# Fitting a nanobody to a PadR-family helical surface

This nanobody covers a mostly helical surface, where hydrophobic side chains lie among charged ones, on a PadR N-terminal domain-containing transcription regulator from Thermoplasmatales. All structures and outcomes here reflect how a prediction model sees the interface, and none comes from an experiment.

Target: MRNELILKGTINLLILTQISKKPMYGYAIEKEINSMINTPLPTGTIYTLLHNLENRNFIKFTVKKNNNGRISKIYEITPDGKKFLKFHLEPLNTVSMIIKYLISEIPKIT

Starting nanobody: QVQLVESGGGLAKPGGSLRLSCVATGTISSYGLMGWYRQAPGKDRELVAEITSGGTTFYADSVKGRFTISRDDAKNAVYLQMSDLKSEDTAVYYCNIFEPSGPFSIGDIEDYWGQGTRVTVSS

A model of the two together, with the target as the first chain:
């Protein structure tokens, strides 16, 4: 849906912000994002976003072999990912002002 | 086509000042992230400073309080005022303009780089 595309764009920035603080496992990213938006995303949504972010070179992963022999991906932000975050500061300010306005006006519709 | 033309590099004494300039030829947007990077001999390229379209700045810790980045969108220019220069500031300095195709972009990214201008601070 179109609103899901806008939300996914915002979720991408949120993912980048979390990973920029420290490298993270995919499941930890999913938990953190779902907690922050207070509504669980459909299963697999975060992993689809991570795949797309990696393809765009905004994140990269290292592979770690756990004590039980299983392989886990640890994601970290790239320099291009940091640039992408910083680029969005002014667009996010604009969108925030528009959203605040809409939230104040919609309840007034008669 | 966009080309970034840097100027202002050269030789300085410790404690001295230099002003780097970078002017883009061609059409760039006013929304791009502009910045300066540097590469010292034997080291990786590192961020020096960045400035957003709204004027928010980011600095490497090693240059905070000594360097000031600014931009002039009417001239398609980004500047780096360097003060209190140290020998560790010796490097080739690169101008960068980073332009995703738009907010939340799923499209192409333009990442323009200059050829570099050398800054040497006497040891």
């Amino acid at each position: 849906m179109r609103n899901e595309l806008i939300l996914k764009g915002t979720i991408n920035l949120l993912i980048l912000t979390q990973i920029s603080k420290k490298p993270m496992y995919g499941y930890a990213i999913e938990k953190e994002i779902n907690s922050m938006i207070n509504t669980p995303l459909p299963t697999g949504t975060i992993y689809t976003l991570l795949h797309n972010l990696e393809n765009r070179n905004f994140i990269k992963f290292t592979v770690k072999k756990n004590n039980n022999g299983r392989i886990s991906k640890i994601y970290e932000i790239t320099p291009d990912g940091k640039k992408f975050l910083k680029f969005h500061l002014e667009p996010l300010n604009t969108v925030s002002m528009i959203i605040k306005y809409l939230i104040s006006e919609i309840p007034k519709i008669t | 086509q966009v080309q970034l033309v840097e100027s202002g590099g050269g030789l300085a004494k410790p404690g001295g000042s230099l002003r780097l300039s970078c002017v883009a030829t061609g059409t760039i947007s006013s929304y791009g992230l502009m910045g300066w990077y540097r590469q010292a001999p034997g080291k990786d390229r590192e961020l020096v400073a960045e400035i957003t379209s709204g004027g928010t700045t980011f600095y490497a810790d090693s240059v905070k309080g000594r360097f000031t980045i600014s931009r002039d969108d009417a001239k398609n220019a980004v500047y780096l005022q360097m003060s209190d220069l140290k020998s560790e500031d010796t490097a080739v300095y690169y101008c960068n303009i980073f332009e995703p195709s738009g907010p939340f972009s799923i499209g192409d990214i333009e990442d323009y780089w200059g050829q570099g201008t050398r800054v040497t601070v006497s040891s």

Numbering is sequential along each chain, rather than an antibody scheme. Residues belong to the binder unless marked as the target's, and each candidate is built on the incumbent, the best design so far.

## CDR3 and CDR1 against the aromatic patch

With p.Ile109Val, predicted affinity increases. Both side chains at this CDR3 position rest against target Phe58, while Phe98 gains contact with target Asp80 and Phe104 with target Pro91. Removing one carbon may let the loop settle closer. Val109 is carried forward.

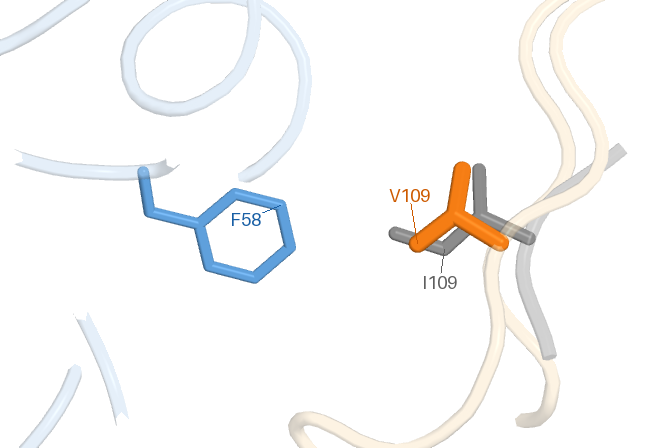
The p.Ile109Val swap beside target Phe58, with the old side chain gray, the new one orange and the target blue. Throughout, dashed lines are the polar contacts of just the one model drawn; the discussion ignores those that don't recur across predictions.

Together, p.Tyr31Lys and p.Pro100Val are predicted to be helpful, and both join the incumbent. Position 31 in CDR1 still only grazes target Phe87, and Val100 in CDR3 covers target Phe84 and Phe87 as proline did. Nearby, Phe98 reaches target Phe87 and Ser105 hydrogen-bonds to the backbone of target Gly9, although some other CDR3 contacts lapse. Replacing proline may relax the loop, but neither swap can be credited alone.

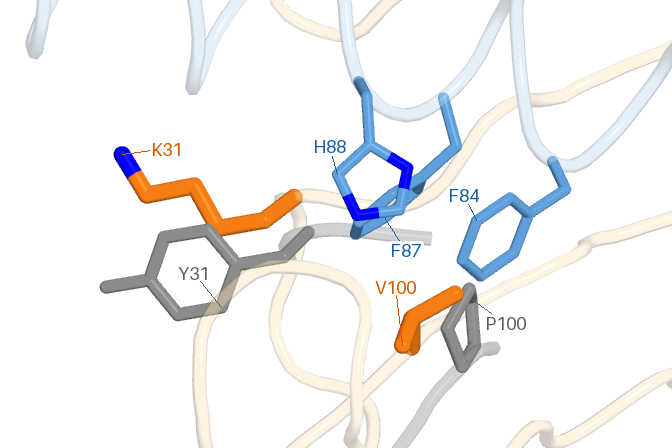
The p.Pro100Val and p.Tyr31Lys swaps with target Phe84, Phe87 and His88.

## CDR2 and CDR1 along target Lys86 to Glu90

For p.Thr52Ser, predicted affinity decreases sharply. Thr52 in CDR2 makes only light contact with target Lys86, Leu89 and Glu90, yet the serine candidate cannot be placed reliably. Threonine's extra methyl group may help shape the loop.

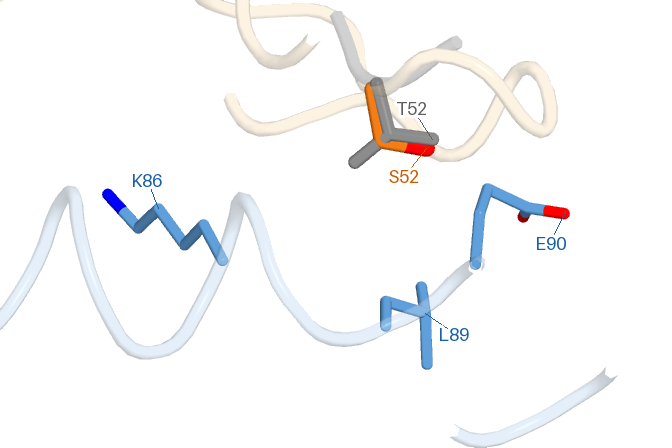
The p.Thr52Ser swap overlaid on the incumbent's pose, near target Lys86, Leu89 and Glu90.

The CDR1 swap p.Gly32Phe is predicted to be harmful. Glycine skims target Phe87, whereas the new ring finds no lasting partner. CDR2 gains hydrogen bonds to target Glu90, but Glu50 loses its packing against target Lys86. The added bulk perhaps shifts the neighboring loops.

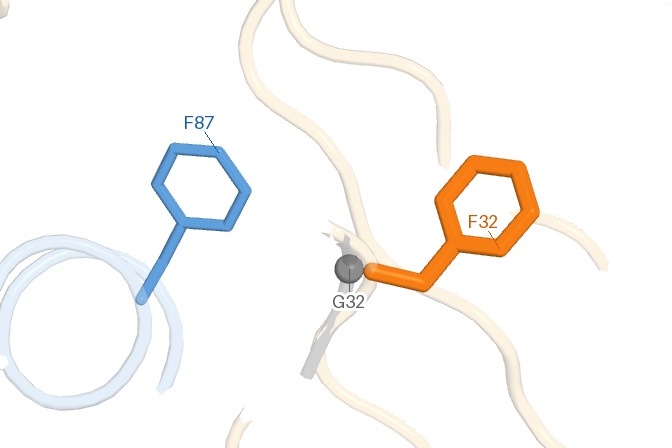
The p.Gly32Phe swap beside target Phe87.

A large decrease in predicted affinity follows p.Phe58Leu in the binder's CDR2. The phenyl ring lies against target Lys86, which leucine hardly reaches. A broad, flat face probably supports lysine's long hydrocarbon stem better. The incumbent stands.

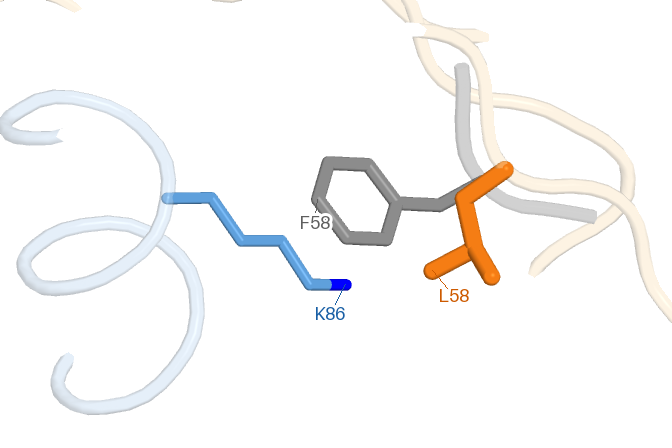
The binder's p.Phe58Leu swap next to target Lys86.

## CDR3 around target Phe84

Combining p.Ser105Leu with p.Gly107Tyr is predicted to be very harmful. Leu105 still touches target Gly9 but has no hydroxyl to bond with its backbone, and serine's other contacts vanish. Tyr107 adds packing against target Arg56 and Phe84, while Phe104 loses target Leu13 and Leu92. Two larger side chains may pry the loop from its hydrophobic seat, though their effects cannot be separated.

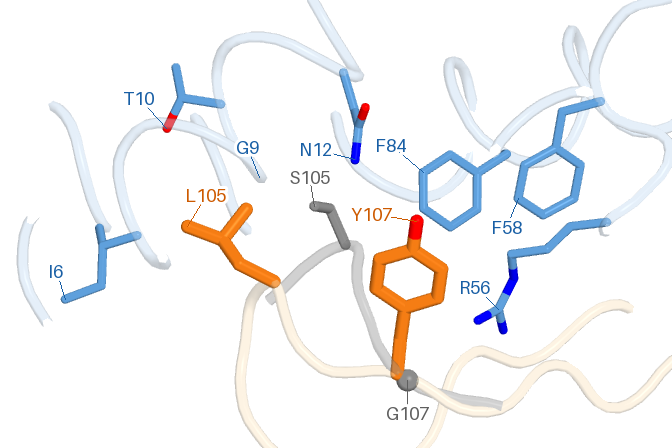
The p.Ser105Leu and p.Gly107Tyr swaps among target residues including Gly9, Arg56 and Phe84.

Predicted affinity decreases steeply with p.Phe98Val. Phe98 spans target Lys83, Phe84 and Phe87, and with valine no trustworthy arrangement of the complex emerges. A short, branched side chain probably cannot bridge that stretch of helix.

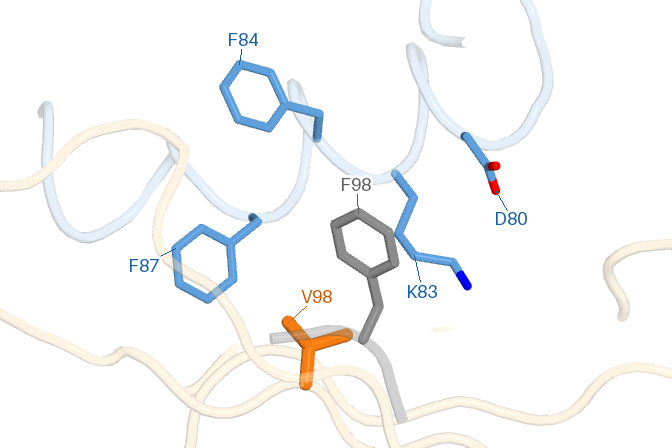
The p.Phe98Val swap with target Asp80, Lys83, Phe84 and Phe87.

## CDR2 and CDR3 along target Glu90 to Val95

The candidate carrying p.Gly54Tyr shows a large decrease in predicted affinity. Tyrosine presses against target Glu90, which glycine only brushes, while Ser105 loses packing with target His88. The extra contact may come at the cost of a CDR2 turn that suits glycine's flexible backbone.

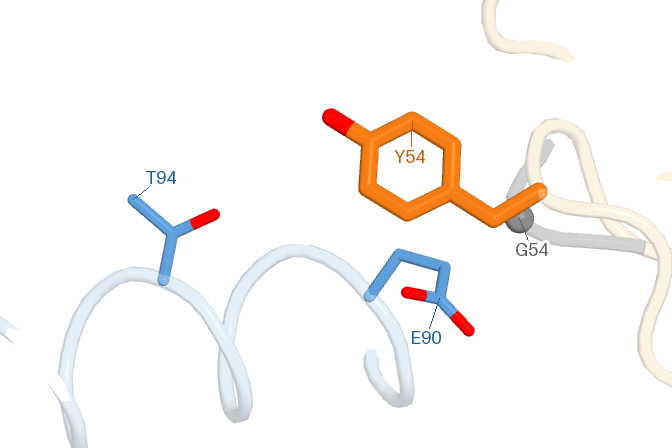
The p.Gly54Tyr swap near target Glu90 and Thr94.

As a group, p.Ser53His, p.Phe58Glu, p.Phe104Tyr and p.Val109Leu are predicted to be severely harmful. The candidate has no dependable docking position, so only the old contacts offer clues. Glu58 removes the ring lying against target Lys86, and Tyr104 brings a hydroxyl to a largely nonpolar site formed by target Leu13, His88, Pro91 and Leu92. Either could hurt, as could the other two swaps.

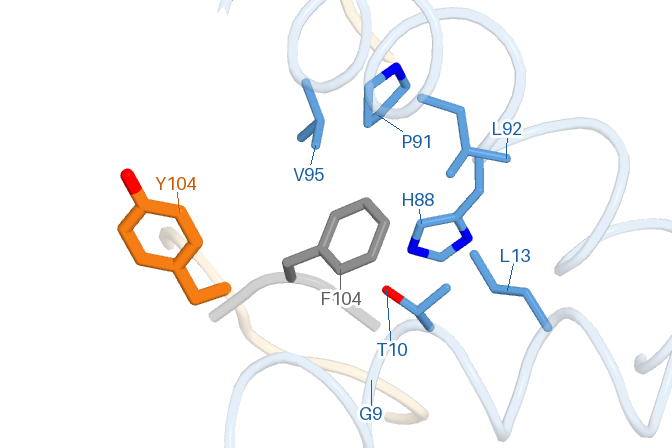
The p.Phe104Tyr swap overlaid on the incumbent's pose, among target Leu13, His88, Pro91, Leu92 and Val95.

## The polar rim at target Arg56, Glu90 and Asp80

With p.Gly107Asp in CDR3, predicted affinity increases, giving a new incumbent. A backbone hydrogen bond to target Arg56 gives way to a salt bridge. Ile106 now meets target Asn52 and Arg56, and Phe104 reaches target Val95, while Ser105 releases target Gly9 and Arg56. A compact polar side chain engaging the arginine plausibly seats the loop better.

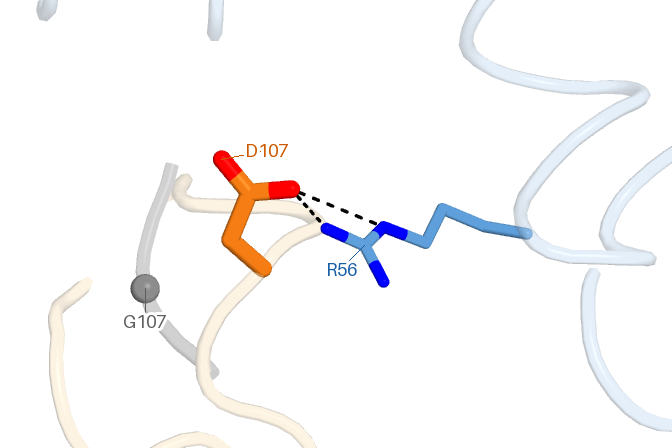
The p.Gly107Asp swap at target Arg56, with the earlier binder overlaid on the new pose.

The swap p.Ser105Asp is predicted to be harmless but brings no gain, so serine stays. In this incumbent, either residue merely grazes target Phe84, suggesting room for a small polar alternative. Val109 picks up contact with target Phe58 without evident benefit.

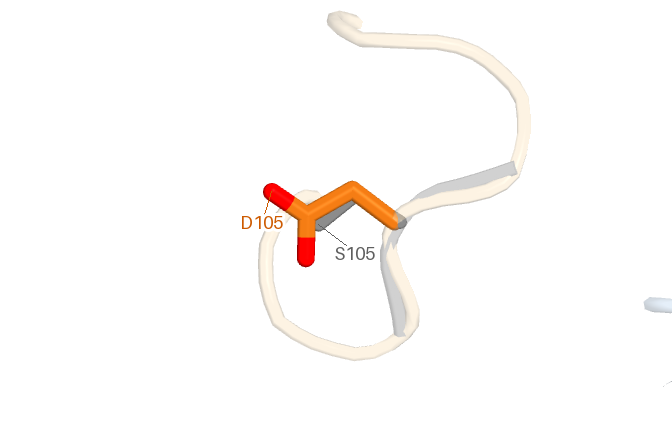
The p.Ser105Asp swap, with no target residue near enough to draw.

Predicted affinity holds about steady with p.Ser53Ala, which is not adopted. Both residues sit at the fringe of target Glu90, so the hydroxyl seems to contribute little. Glu50 also loses packing against target Lys86.

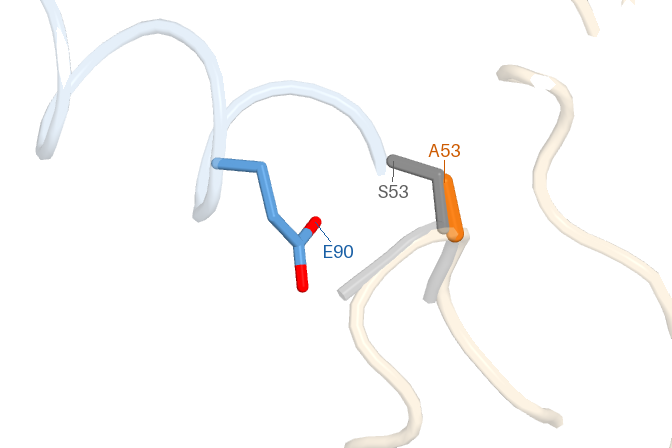
The p.Ser53Ala swap beside target Glu90.

The CDR3 set p.Ser101Leu, p.Gly102Val, p.Asp108Ser and p.Asp111Asn increases predicted affinity, and all four enter the incumbent. The first three positions have no persistent target contact before or after. Asp111 forms a salt bridge with target Lys83 but sits near the likewise negative target Asp80, whereas Asn111 gives up the bridge and hydrogen-bonds to that aspartate. Relief of repulsion is a reasonable explanation, though the other swaps could contribute through loop shape.

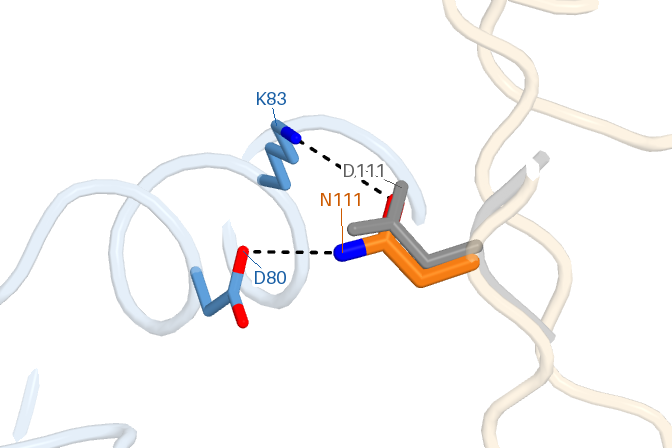
The p.Asp111Asn swap with target Asp80 and Lys83.

Making p.Asp107Asn leaves predicted affinity essentially unchanged, and Asp107 is retained. Asparagine replaces the salt bridge to target Arg56 with a hydrogen bond and packing. This suggests that polar contact matters more here than formal charge.

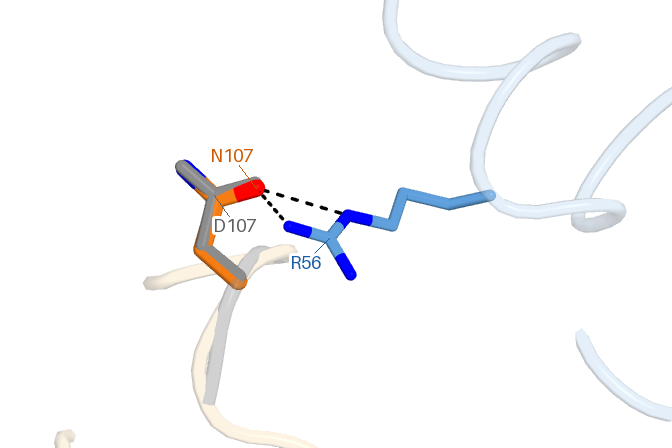
The p.Asp107Asn swap beside target Arg56.

## CDR1 and the tip and base of CDR3

Pairing p.Lys31Asp with p.Phe104Ile is predicted to be harmful. Asp31 sits more firmly against target Phe87, but Phe98 loses that contact. Ile104 keeps the backbone hydrogen bond to target His88, yet packs only against target Gly9, where phenylalanine reached target Leu13, His88, Pro91, Leu92 and Val95. An underfilled hydrophobic site is the likely cost, although the pair does not isolate it.

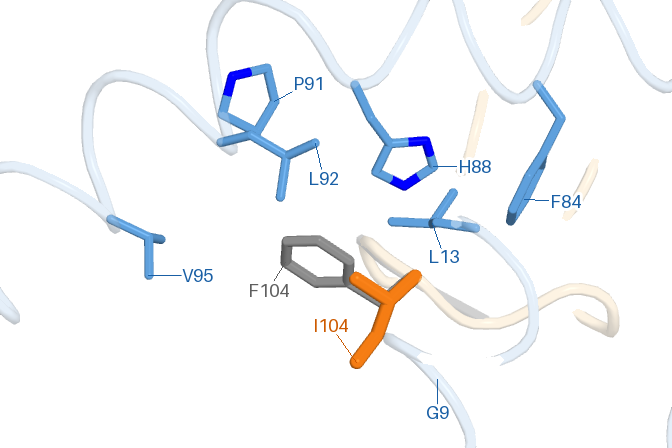
The p.Phe104Ile swap among target residues including Gly9, Leu13, His88, Leu92 and Val95.

With p.Asn111Trp, predicted affinity decreases, so asparagine stays. Tryptophan keeps a hydrogen bond to target Asp80 and adds packing there, while framework Tyr37 gains a hydrogen bond to target Lys83. These contacts do not explain the decline.

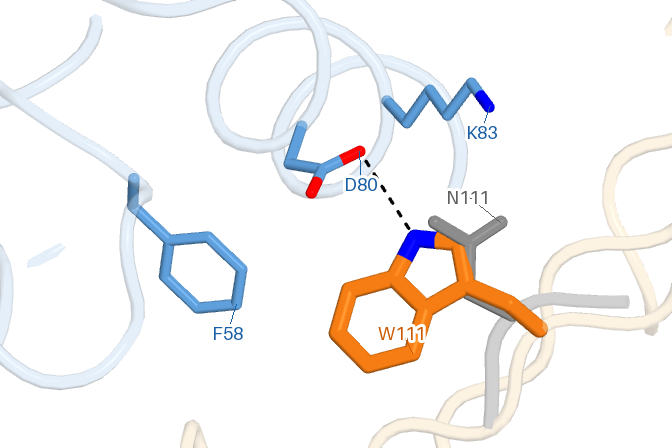
The p.Asn111Trp swap near target Phe58, Asp80 and Lys83.

## The whole interface

The best design carries p.Tyr31Lys, p.Pro100Val, p.Ser101Leu, p.Gly102Val, p.Gly107Asp, p.Asp108Ser, p.Ile109Val and p.Asp111Asn. Its predicted affinity is far above the starting nanobody's, with moderate confidence in the modelled interface.

Final nanobody: QVQLVESGGGLAKPGGSLRLSCVATGTISSKGLMGWYRQAPGKDRELVAEITSGGTTFYADSVKGRFTISRDDAKNAVYLQMSDLKSEDTAVYYCNIFEVLVPFSIDSVENYWGQGTRVTVSS

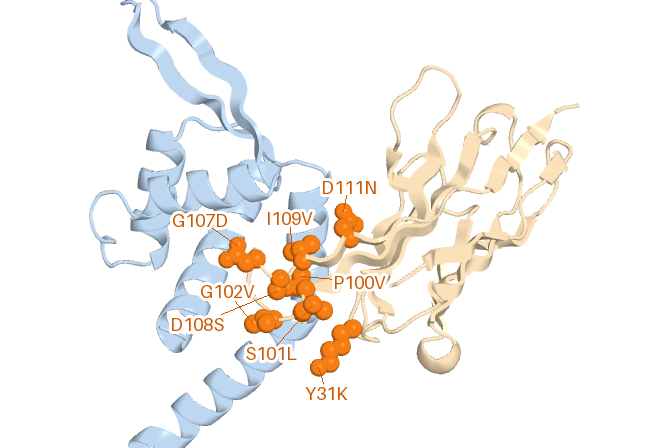
The final complex, with the target pale blue, the binder pale orange and side chains that differ from the start as orange spheres.

The predictions favor three phenylalanines on the binder: Phe58 against target Lys86, Phe98 across target Lys83, Phe84 and Phe87, and Phe104 in the hydrophobic site around target Leu13 and Leu92. Val100, Ile106 and Val109 supply aliphatic packing around target Phe84.

At the rim, they favor compact polar partners: Asp or Asn at 107 for target Arg56, and Asn at 111 for target Asp80. Thr52 and Gly54, both hydrogen-bonded to target Glu90 in the final model, are worth preserving. The predictions argue against shrinking the aromatic anchors or putting large rings at 32, 54 or 111, even where a ring adds contact.